# Designing a nanobody against the quinol monooxygenase YgiN

The target is the quinol monooxygenase YgiN from Thermoactinomycetaceae, or possibly one domain of that protein. The binding site is an exposed strand, together with the loop and helix leading into it.

Target sequence: MNTHFGMYVKFTSHKGKRDLLVKELLTAAKNLQSIEGCLLYIINSSSSDENTVWVTEVWESPEAHKASLLLEESKAAIERAKNLIISVESIELSTIGGKGL

Starting nanobody: EVQLVESGGGLVQPGGSLRLSCAASGFTFRSYALAWFRQAPGKEREFVAESKSPNTKKYGASVVGRFTMSRDDSKNTVYLQMNSLRAEDTAVYYCAAGLKGGDPNNPDYWGQGTLVTVSS

Backbone model:
Amino acid sequence: MNTHFGMYVKFTSHKGKRDLLVKELLTAAKNLQSIEGCLLYIINSSSSDENTVWVTEVWESPEAHKASLLLEESKAAIERAKNLIISVESIELSTIGGKGL
Amino acid sequence: EVQLVESGGGLVQPGGSLRLSCAASGFTFRSYALAWFRQAPGKEREFVAESKSPNTKKYGASVVGRFTMSRDDSKNTVYLQMNSLRAEDTAVYYCAAGLKGGDPNNPDYWGQGTLVTVSS
């Protein structure tokens, strides 16, 4: 199969915490620059819901994504983010291609 | 007759892992979101995870990164893989099912629960 592992991820923040969550996610994105298995990591604030951040992710494989979560930097980022969020929802996708990849 | 039967609870040490299962029957499985909730002694019931389909999952903040929910529509079963368990995870874990598009705070069906104890 010539596809990649894609995800749409919805973060729901506590009221008033979305900007802090965006900062944490941007830090995570910066740390992913050195991770070859991560092909795309785009952070988006919802225009209609002040407590929602969407992240568009593409990984070489589900294994590459799973391996990234085991990194100490990732674990620390998740611990810091727990106080900012209510929940995380994801939709797993088979990424076929497109501009930016 | 609708049934949600949880299994896989038990005693585990901190840092350990458990895998819960919930077998469902009596309704059109693919029309329902399946969820895990938990209730610790003296606390209100807490959302843990939800799966609307094999590819759509949602996690509460307290378990994100540690718990993984999976859903097998062919077997009418959902699973909760719980890793890096902590004392705070001690609770009765309930499987629940709600019709997609319904009230997420009031699932239509509940299982009887399975006890998970994390103790050092």
């Amino acid at each position: 199969m010539n596809t990649h592992f894609g995800m749409y991820v919805k973060f729901t923040s506590h009221k008033g915490k979305r900007d802090l969550l965006v900062k944490e996610l941007l830090t995570a994105a910066k740390n992913l620059q050195s991770i070859e298995g991560c092909l795309l990591y785009i952070i988006n604030s919802s225009s209609s819901d002040e407590n929602t951040v969407w992240v568009t992710e593409v990984w070489e494989s589900p294994e590459a994504h799973k391996a990234s979560l085991l990194l100490e930097e990732s674990k620390a980022a998740i611990e810091r983010a727990k106080n900012l969020i209510i929940s995380v929802e994801s939709i797993e996708l088979s990424t076929i291609g497109g501009k930016g990849l | 007759e609708v049934q949600l039967v949880e299994s896989g609870g038990g005693l585990v040490q901190p840092g350990g892992s458990l895998r819960l299962s919930c077998a469902a029957s009596g309704f059109t499985f693919r029309s329902y979101a399946l969820a895990w909730f938990r209730q610790a002694p003296g606390k209100e019931r807490e959302f843990v995870a939800e799966s609307k389909s094999p590819n759509t999952k949602k996690y509460g903040a307290s378990v994100v990164g540690r718990f993984t929910m999976s859903r097998d529509d062919s077997k009418n079963t959902v699973y909760l893989q719980m890793n890096s368990l902590r004392a705070e995870d001690t609770a009765v874990y309930y499987c629940a099912a709600g019709l997609k598009g319904g009230d997420p705070n009031n699932p239509d069906y509940w299982g009887q629960g399975t006890l998970v104890t994390v103790s050092s």

Every structure and outcome discussed here comes from computational prediction, and none has been measured. Residues are numbered sequentially along each chain, without an antibody numbering scheme.

The target's strand runs from I86 to E92, preceded by I85 in the loop and by I78, E79 and K82 in the helix. The starting nanobody lies alongside it, with backbone hydrogen bonds joining binder N55, K57, Y59 and A61 to target E92, S90, V88 and I86, respectively. The first three belong to CDR2, and A61 to the framework. Binder K57 also forms a salt bridge with target E92, while binder E50 sits near the like charge of target E89.

Each round mutates the parent sequence, meaning the best design so far, and is compared with it.

## Round 1: L34M

What happens when binder L34, in CDR1, becomes methionine? L34M ranks about level with the parent sequence and is not kept. Neither residue makes steady contact with the target, so this exchange of similarly sized hydrophobic side chains has little obvious bearing on the interface.

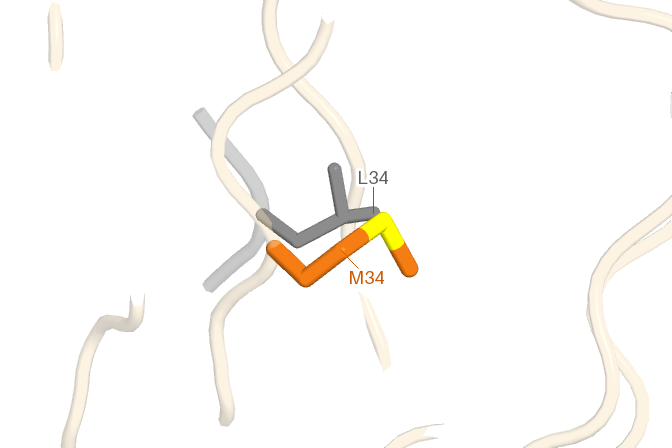
L34M is shown with the old side chain in gray and the new one in orange; target residues, blue in these close-ups, are too distant to appear here. Throughout, dashed lines are the polar contacts of just the one model drawn; the text goes by what most predictions agree on, which may be fewer bonds.

## Round 2: Y59Q

How does glutamine fare in place of tyrosine in CDR2? Y59Q ranks lower, and the tyrosine stays. Binder Y59 makes a backbone hydrogen bond with target V88, whereas the mutant cannot be placed on the target with confidence. Glutamine has the same backbone groups, so the ring may help hold this segment in position in a way that a flexible, polar side chain cannot.

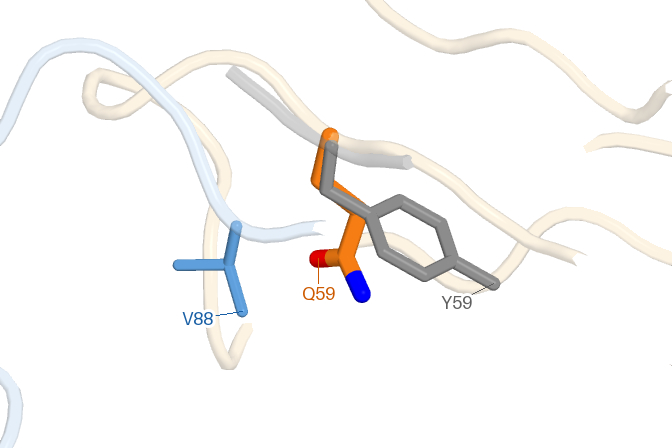
Y59Q is shown with target V88.

## Round 3: T56H

What does histidine do at CDR2 position 56? T56H comes out ahead in the prediction and joins the parent sequence. The threonine only grazes target E89, S90 and I91. Histidine hydrogen-bonds to E89 and rests against both E89 and I91. Its ring offers a polar nitrogen for the carboxylate and a flat face for the hydrocarbon, which probably explains the gain.

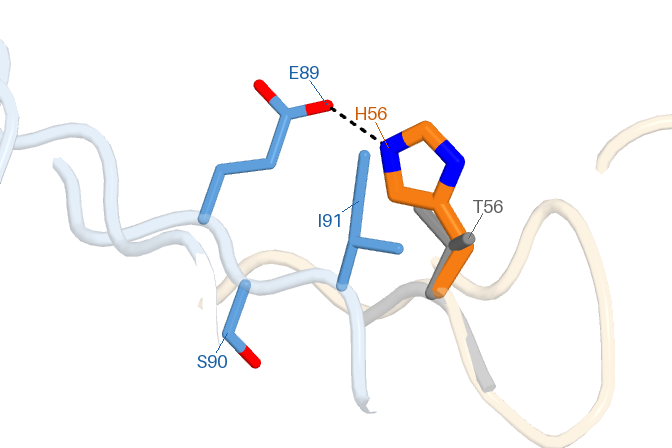
T56H is shown with target E89, S90 and I91.

## Round 4: K57T

Next door in CDR2, what follows from shortening lysine to threonine? K57T leaves the ranking essentially unchanged, so lysine remains. Both residues make the backbone hydrogen bond to target S90. The lysine's initial salt bridge with target E92 is not seen in this parent sequence, so there may be little to lose with the charge.

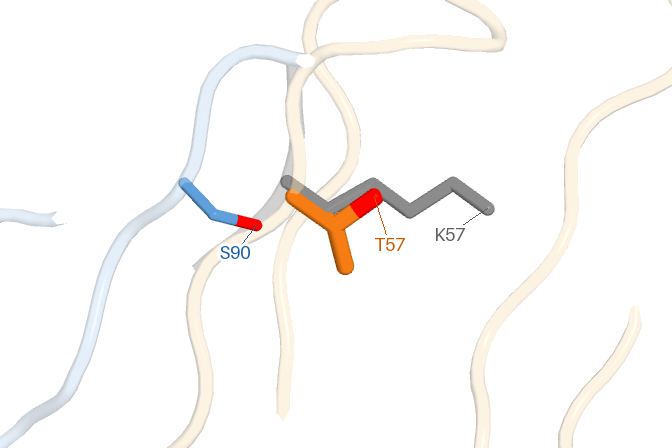
K57T is shown with target S90.

## Round 5: K57L

And with a hydrophobic leucine there? K57L also finishes about even and is set aside. The backbone bond to target S90 persists. With charged, polar and hydrophobic residues performing alike, binder position 57 seems to contribute mainly through its main chain.

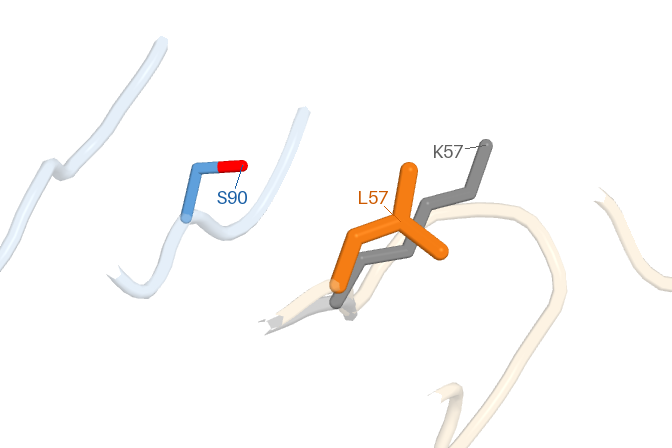
K57L is shown with target S90.

## Round 6: N55M and H56Y

How does the design respond to methionine at 55 together with tyrosine at 56? This CDR2 pair ranks far lower, and both mutations are dropped. Binder M55 retains the backbone bond to target E92, and Y56, like histidine, hydrogen-bonds to target E89 and lies against E89 and I91. The contacts do not explain the fall, and this round cannot divide it between the two mutations.

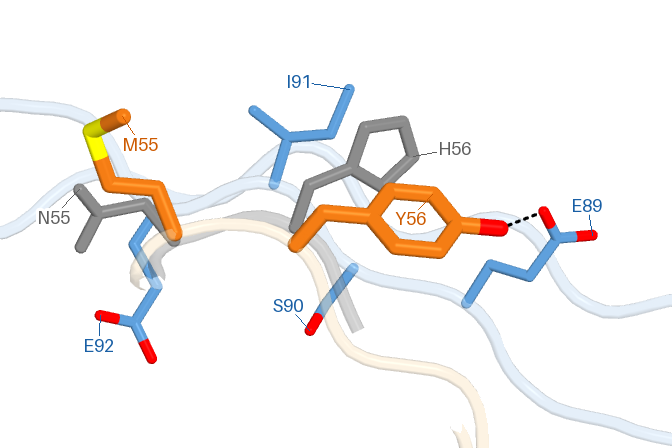
H56Y and N55M are shown with target E89, S90, I91 and E92.

## Round 7: N55D and Y59F

What if N55 becomes aspartate while Y59 becomes phenylalanine? The combination ranks higher, and the parent sequence now carries D55, H56 and F59. The backbone bonds from binder 55 to target E92 and from binder 59 to target V88 are unchanged. One mutation adds a negative charge with little change of shape, and the other removes a hydroxyl while preserving the ring. Neither adds a contact, and neither can be credited alone from this comparison.

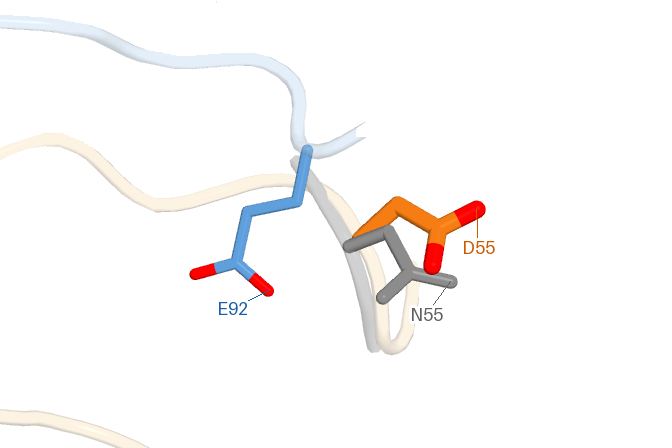
N55D is shown with target E92.

## Round 8: L34M

Does methionine at CDR1 position 34 behave differently in this parent sequence? L34M again makes no appreciable difference to the ranking, and leucine is retained. As before, neither side chain has a lasting contact with the target.

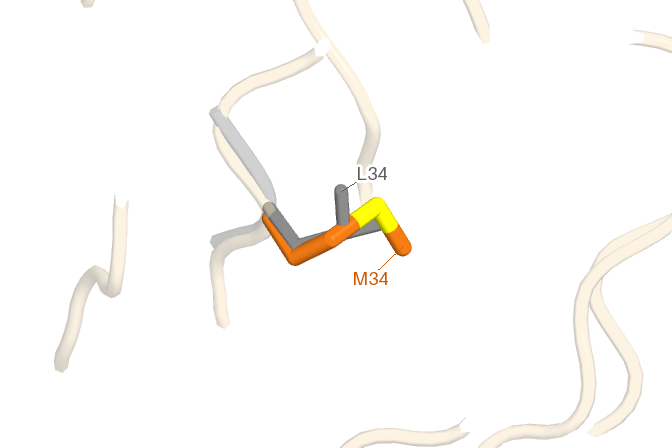
L34M is shown with no target residue near enough to draw.

## Round 9: K52N and F59I

Where do asparagine at 52 and isoleucine at 59 leave the design? These CDR2 mutations roughly tie with the parent sequence and are not adopted. Binder K52 only brushes target E89, and N52 has no steady contact. I59 keeps the backbone bond to target V88. Unless the two effects cancel, position 59 can apparently manage with a substantial hydrophobic side chain that has no ring.

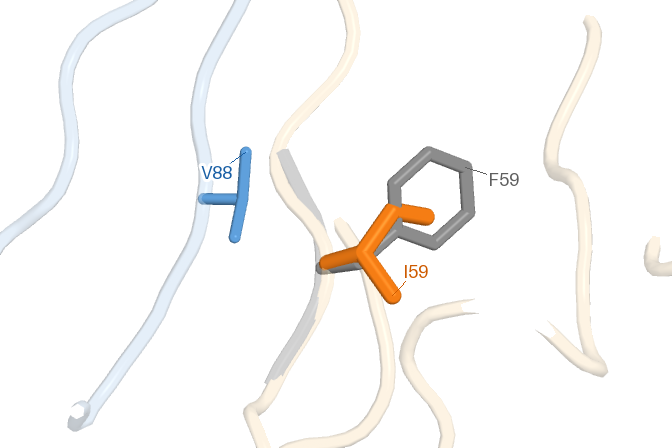
F59I is shown with target V88.

## Round 10: K57R and K58F

What comes of pairing arginine at 57 with phenylalanine at 58, both in CDR2? The design comes out far behind in the prediction and is discarded. Binder K57 has its salt bridge with target E92 in this parent sequence, and arginine preserves both that and the backbone bond to S90. F58 lies against target S87 and E89, as lysine does.

Binder E50 is no longer close to target E89, but any relief of repulsion does not rescue the design. Replacing a positive side chain with a bulky, neutral ring beside E89 could be costly, though the pair does not isolate that effect.

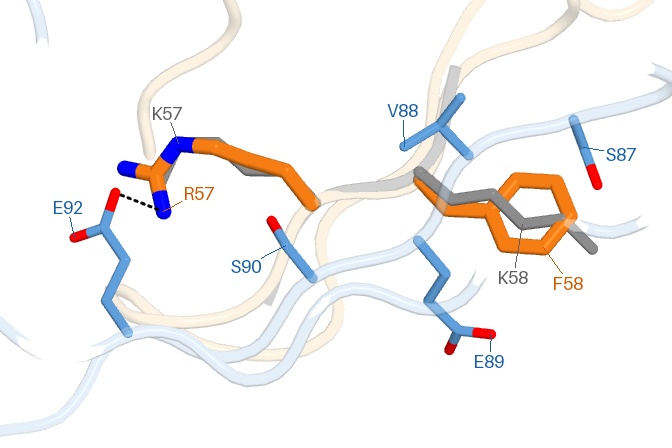
K57R and K58F are shown with target S87, V88, E89, S90 and E92.

## Round 11: H56Y

How does tyrosine at 56 do on its own? H56Y ranks lower, so histidine stays. Both residues hydrogen-bond to target E89 and contact E89 and I91, while binder E50 again loses its proximity to E89. These contacts give no clear cause. One possibility is fit: threonine may be too short, and tyrosine too long to make the same bond without shifting its neighbours. The result suggests that H56Y contributes to the drop in round 6.

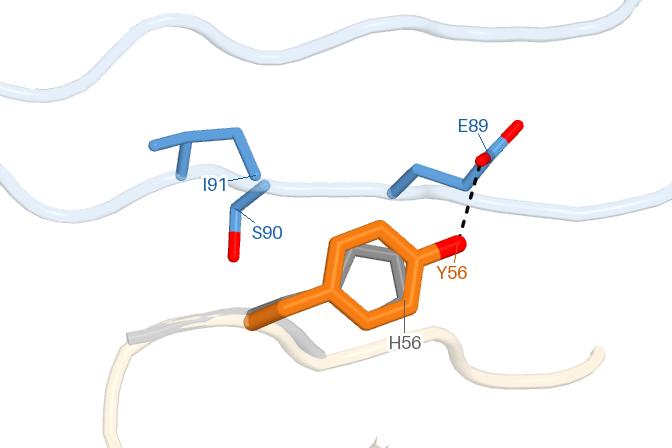
H56Y is shown with target E89, S90 and I91.

## Round 12: K58R and F59A

What is the effect of arginine at 58 combined with alanine at 59? The pair falls far behind in the prediction, and neither is carried forward. Binder R58 still meets target S87 and E89, A59 keeps the backbone bond to V88, and binder E50 is no longer near E89. Alanine may remove bulk that supports the segment, consistent with the other variants at 59. Arginine's broader tip could also fit poorly, and the two explanations cannot be separated.

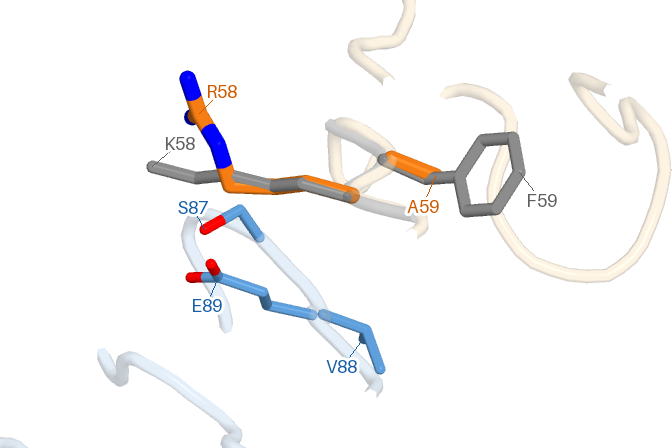
K58R and F59A are shown with target S87, V88 and E89.

## Round 13: K57R and F59W

How about arginine at 57 with tryptophan at 59? This design ranks on a par with the parent sequence, which stands. Binder R57 maintains the backbone bond to target S90 and the salt bridge with E92. W59 keeps its backbone bond and adds packing against target V88, with no net benefit. Since R57 is tolerated here, K58F becomes the likelier cause of the loss in round 10.

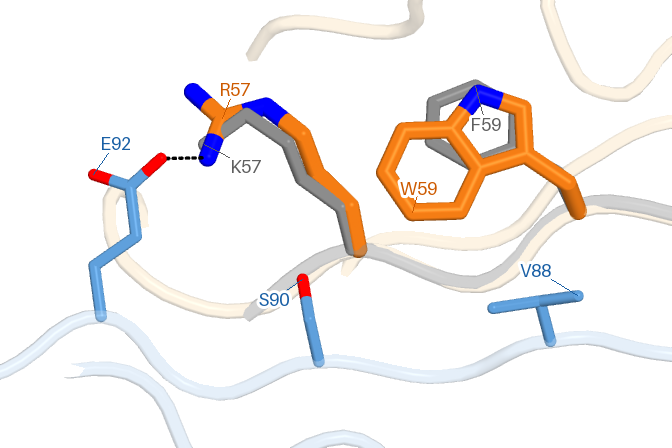
K57R and F59W are shown with target V88, S90 and E92.

## Round 14: S31D

What happens when binder S31, in CDR1, becomes aspartate? S31D ranks higher and enters the parent sequence. Neither residue touches the target consistently, so the contacts leave this gain unexplained. An indirect effect on loop shape or overall charge is possible.

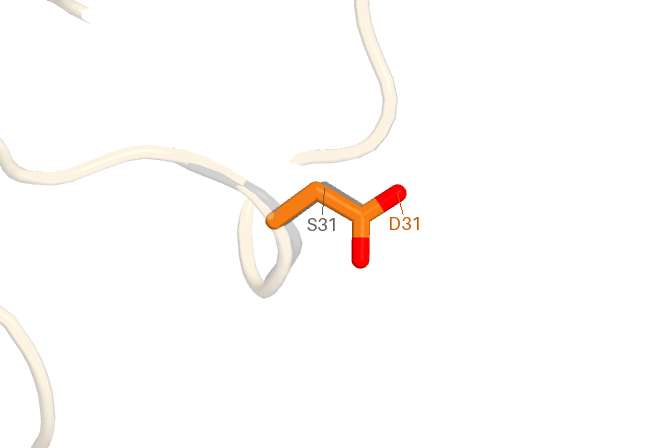
S31D is shown with no target residue within drawing range.

## Round 15: D55R

What does reversing the charge at CDR2 position 55 do? D55R comes out far behind in the prediction, and aspartate is kept. Arginine preserves the backbone bond and packing with target E92 and even adds a salt bridge to it. However, binder K57 loses its own bridge to E92, and binder E50 is no longer near target E89.

The new bridge thus appears to displace an existing one. With methionine also appearing in a much lower-ranked design, this position may prefer short, polar side chains that support the local backbone shape.

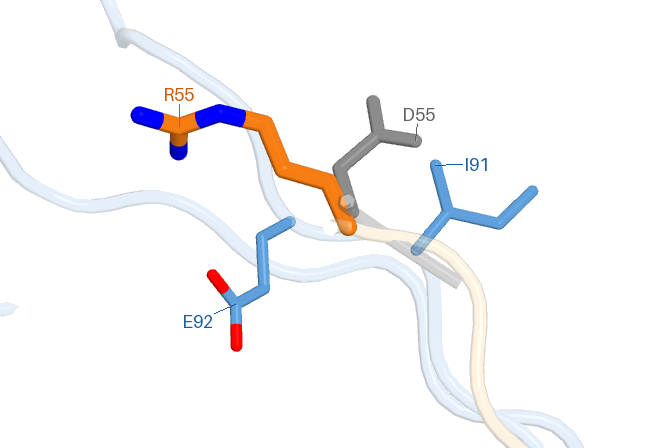
D55R is shown with target I91 and E92.

## Round 16: F59Y

Does restoring the hydroxyl at binder position 59 matter? F59Y ranks about the same, and phenylalanine remains. Both make the backbone bond to target V88. This points to N55D as the likelier source of the gain in round 7, although the parent sequence has since acquired D31.

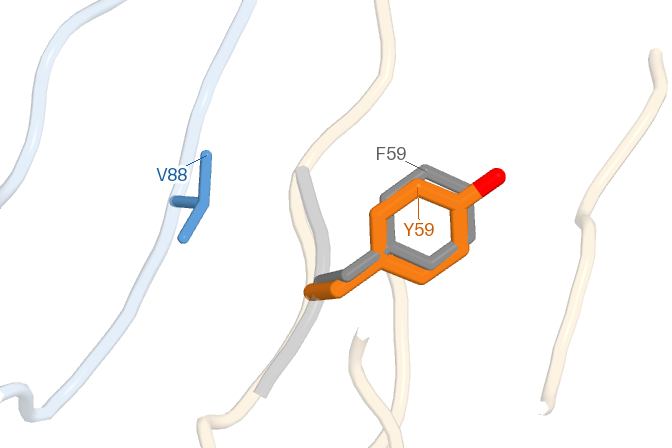
F59Y is shown with target V88.

## What the target wants from a binder

The best design carries S31D, N55D, T56H and Y59F. It ranks far higher than the starting nanobody, and its interface is predicted with confidence.

Final nanobody: EVQLVESGGGLVQPGGSLRLSCAASGFTFRDYALAWFRQAPGKEREFVAESKSPDHKKFGASVVGRFTMSRDDSKNTVYLQMNSLRAEDTAVYYCAAGLKGGDPNNPDYWGQGTLVTVSS

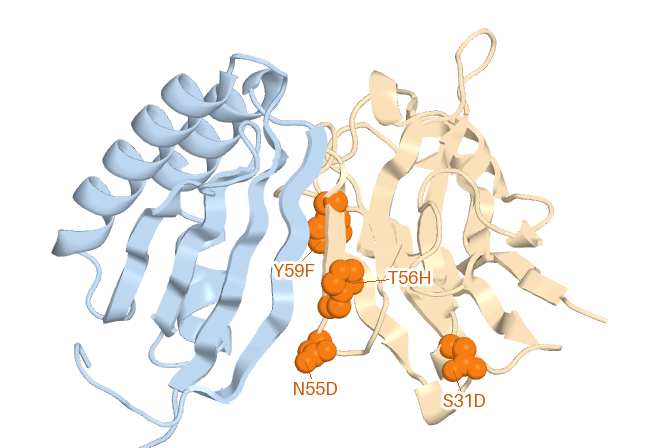
The whole final complex is shown with the target in pale blue, the binder in pale orange and the side chains that differ from the start as orange spheres.

The predictions favor a binder that pairs with the target's strand, using the backbone of positions 55, 57, 59 and 61 to meet E92, S90, V88 and I86. The framework extends this interface: binder A61 rests against target I85 and I86, binder V64 against target V88, and binder R86 bridges to target E79 despite the nearby positive K82. These framework positions remain untested.

Among binder side chains, the predictions favor a short, polar residue at 55, preferably aspartate, and histidine at 56 to engage target E89 and I91. Position 57 is permissive, and 59 accepts sizeable hydrophobic or aromatic residues. Lysine is the safest choice at 58, although its replacements appear only in pairs. Aspartate at 31 is favored without any steady contact.

The choices to avoid are arginine at 55, tyrosine at 56 and glutamine at 59. Methionine at 55, phenylalanine or arginine at 58 and alanine at 59 are suspect on less direct evidence. An added salt bridge or extra packing does not by itself improve predicted binding to this strand.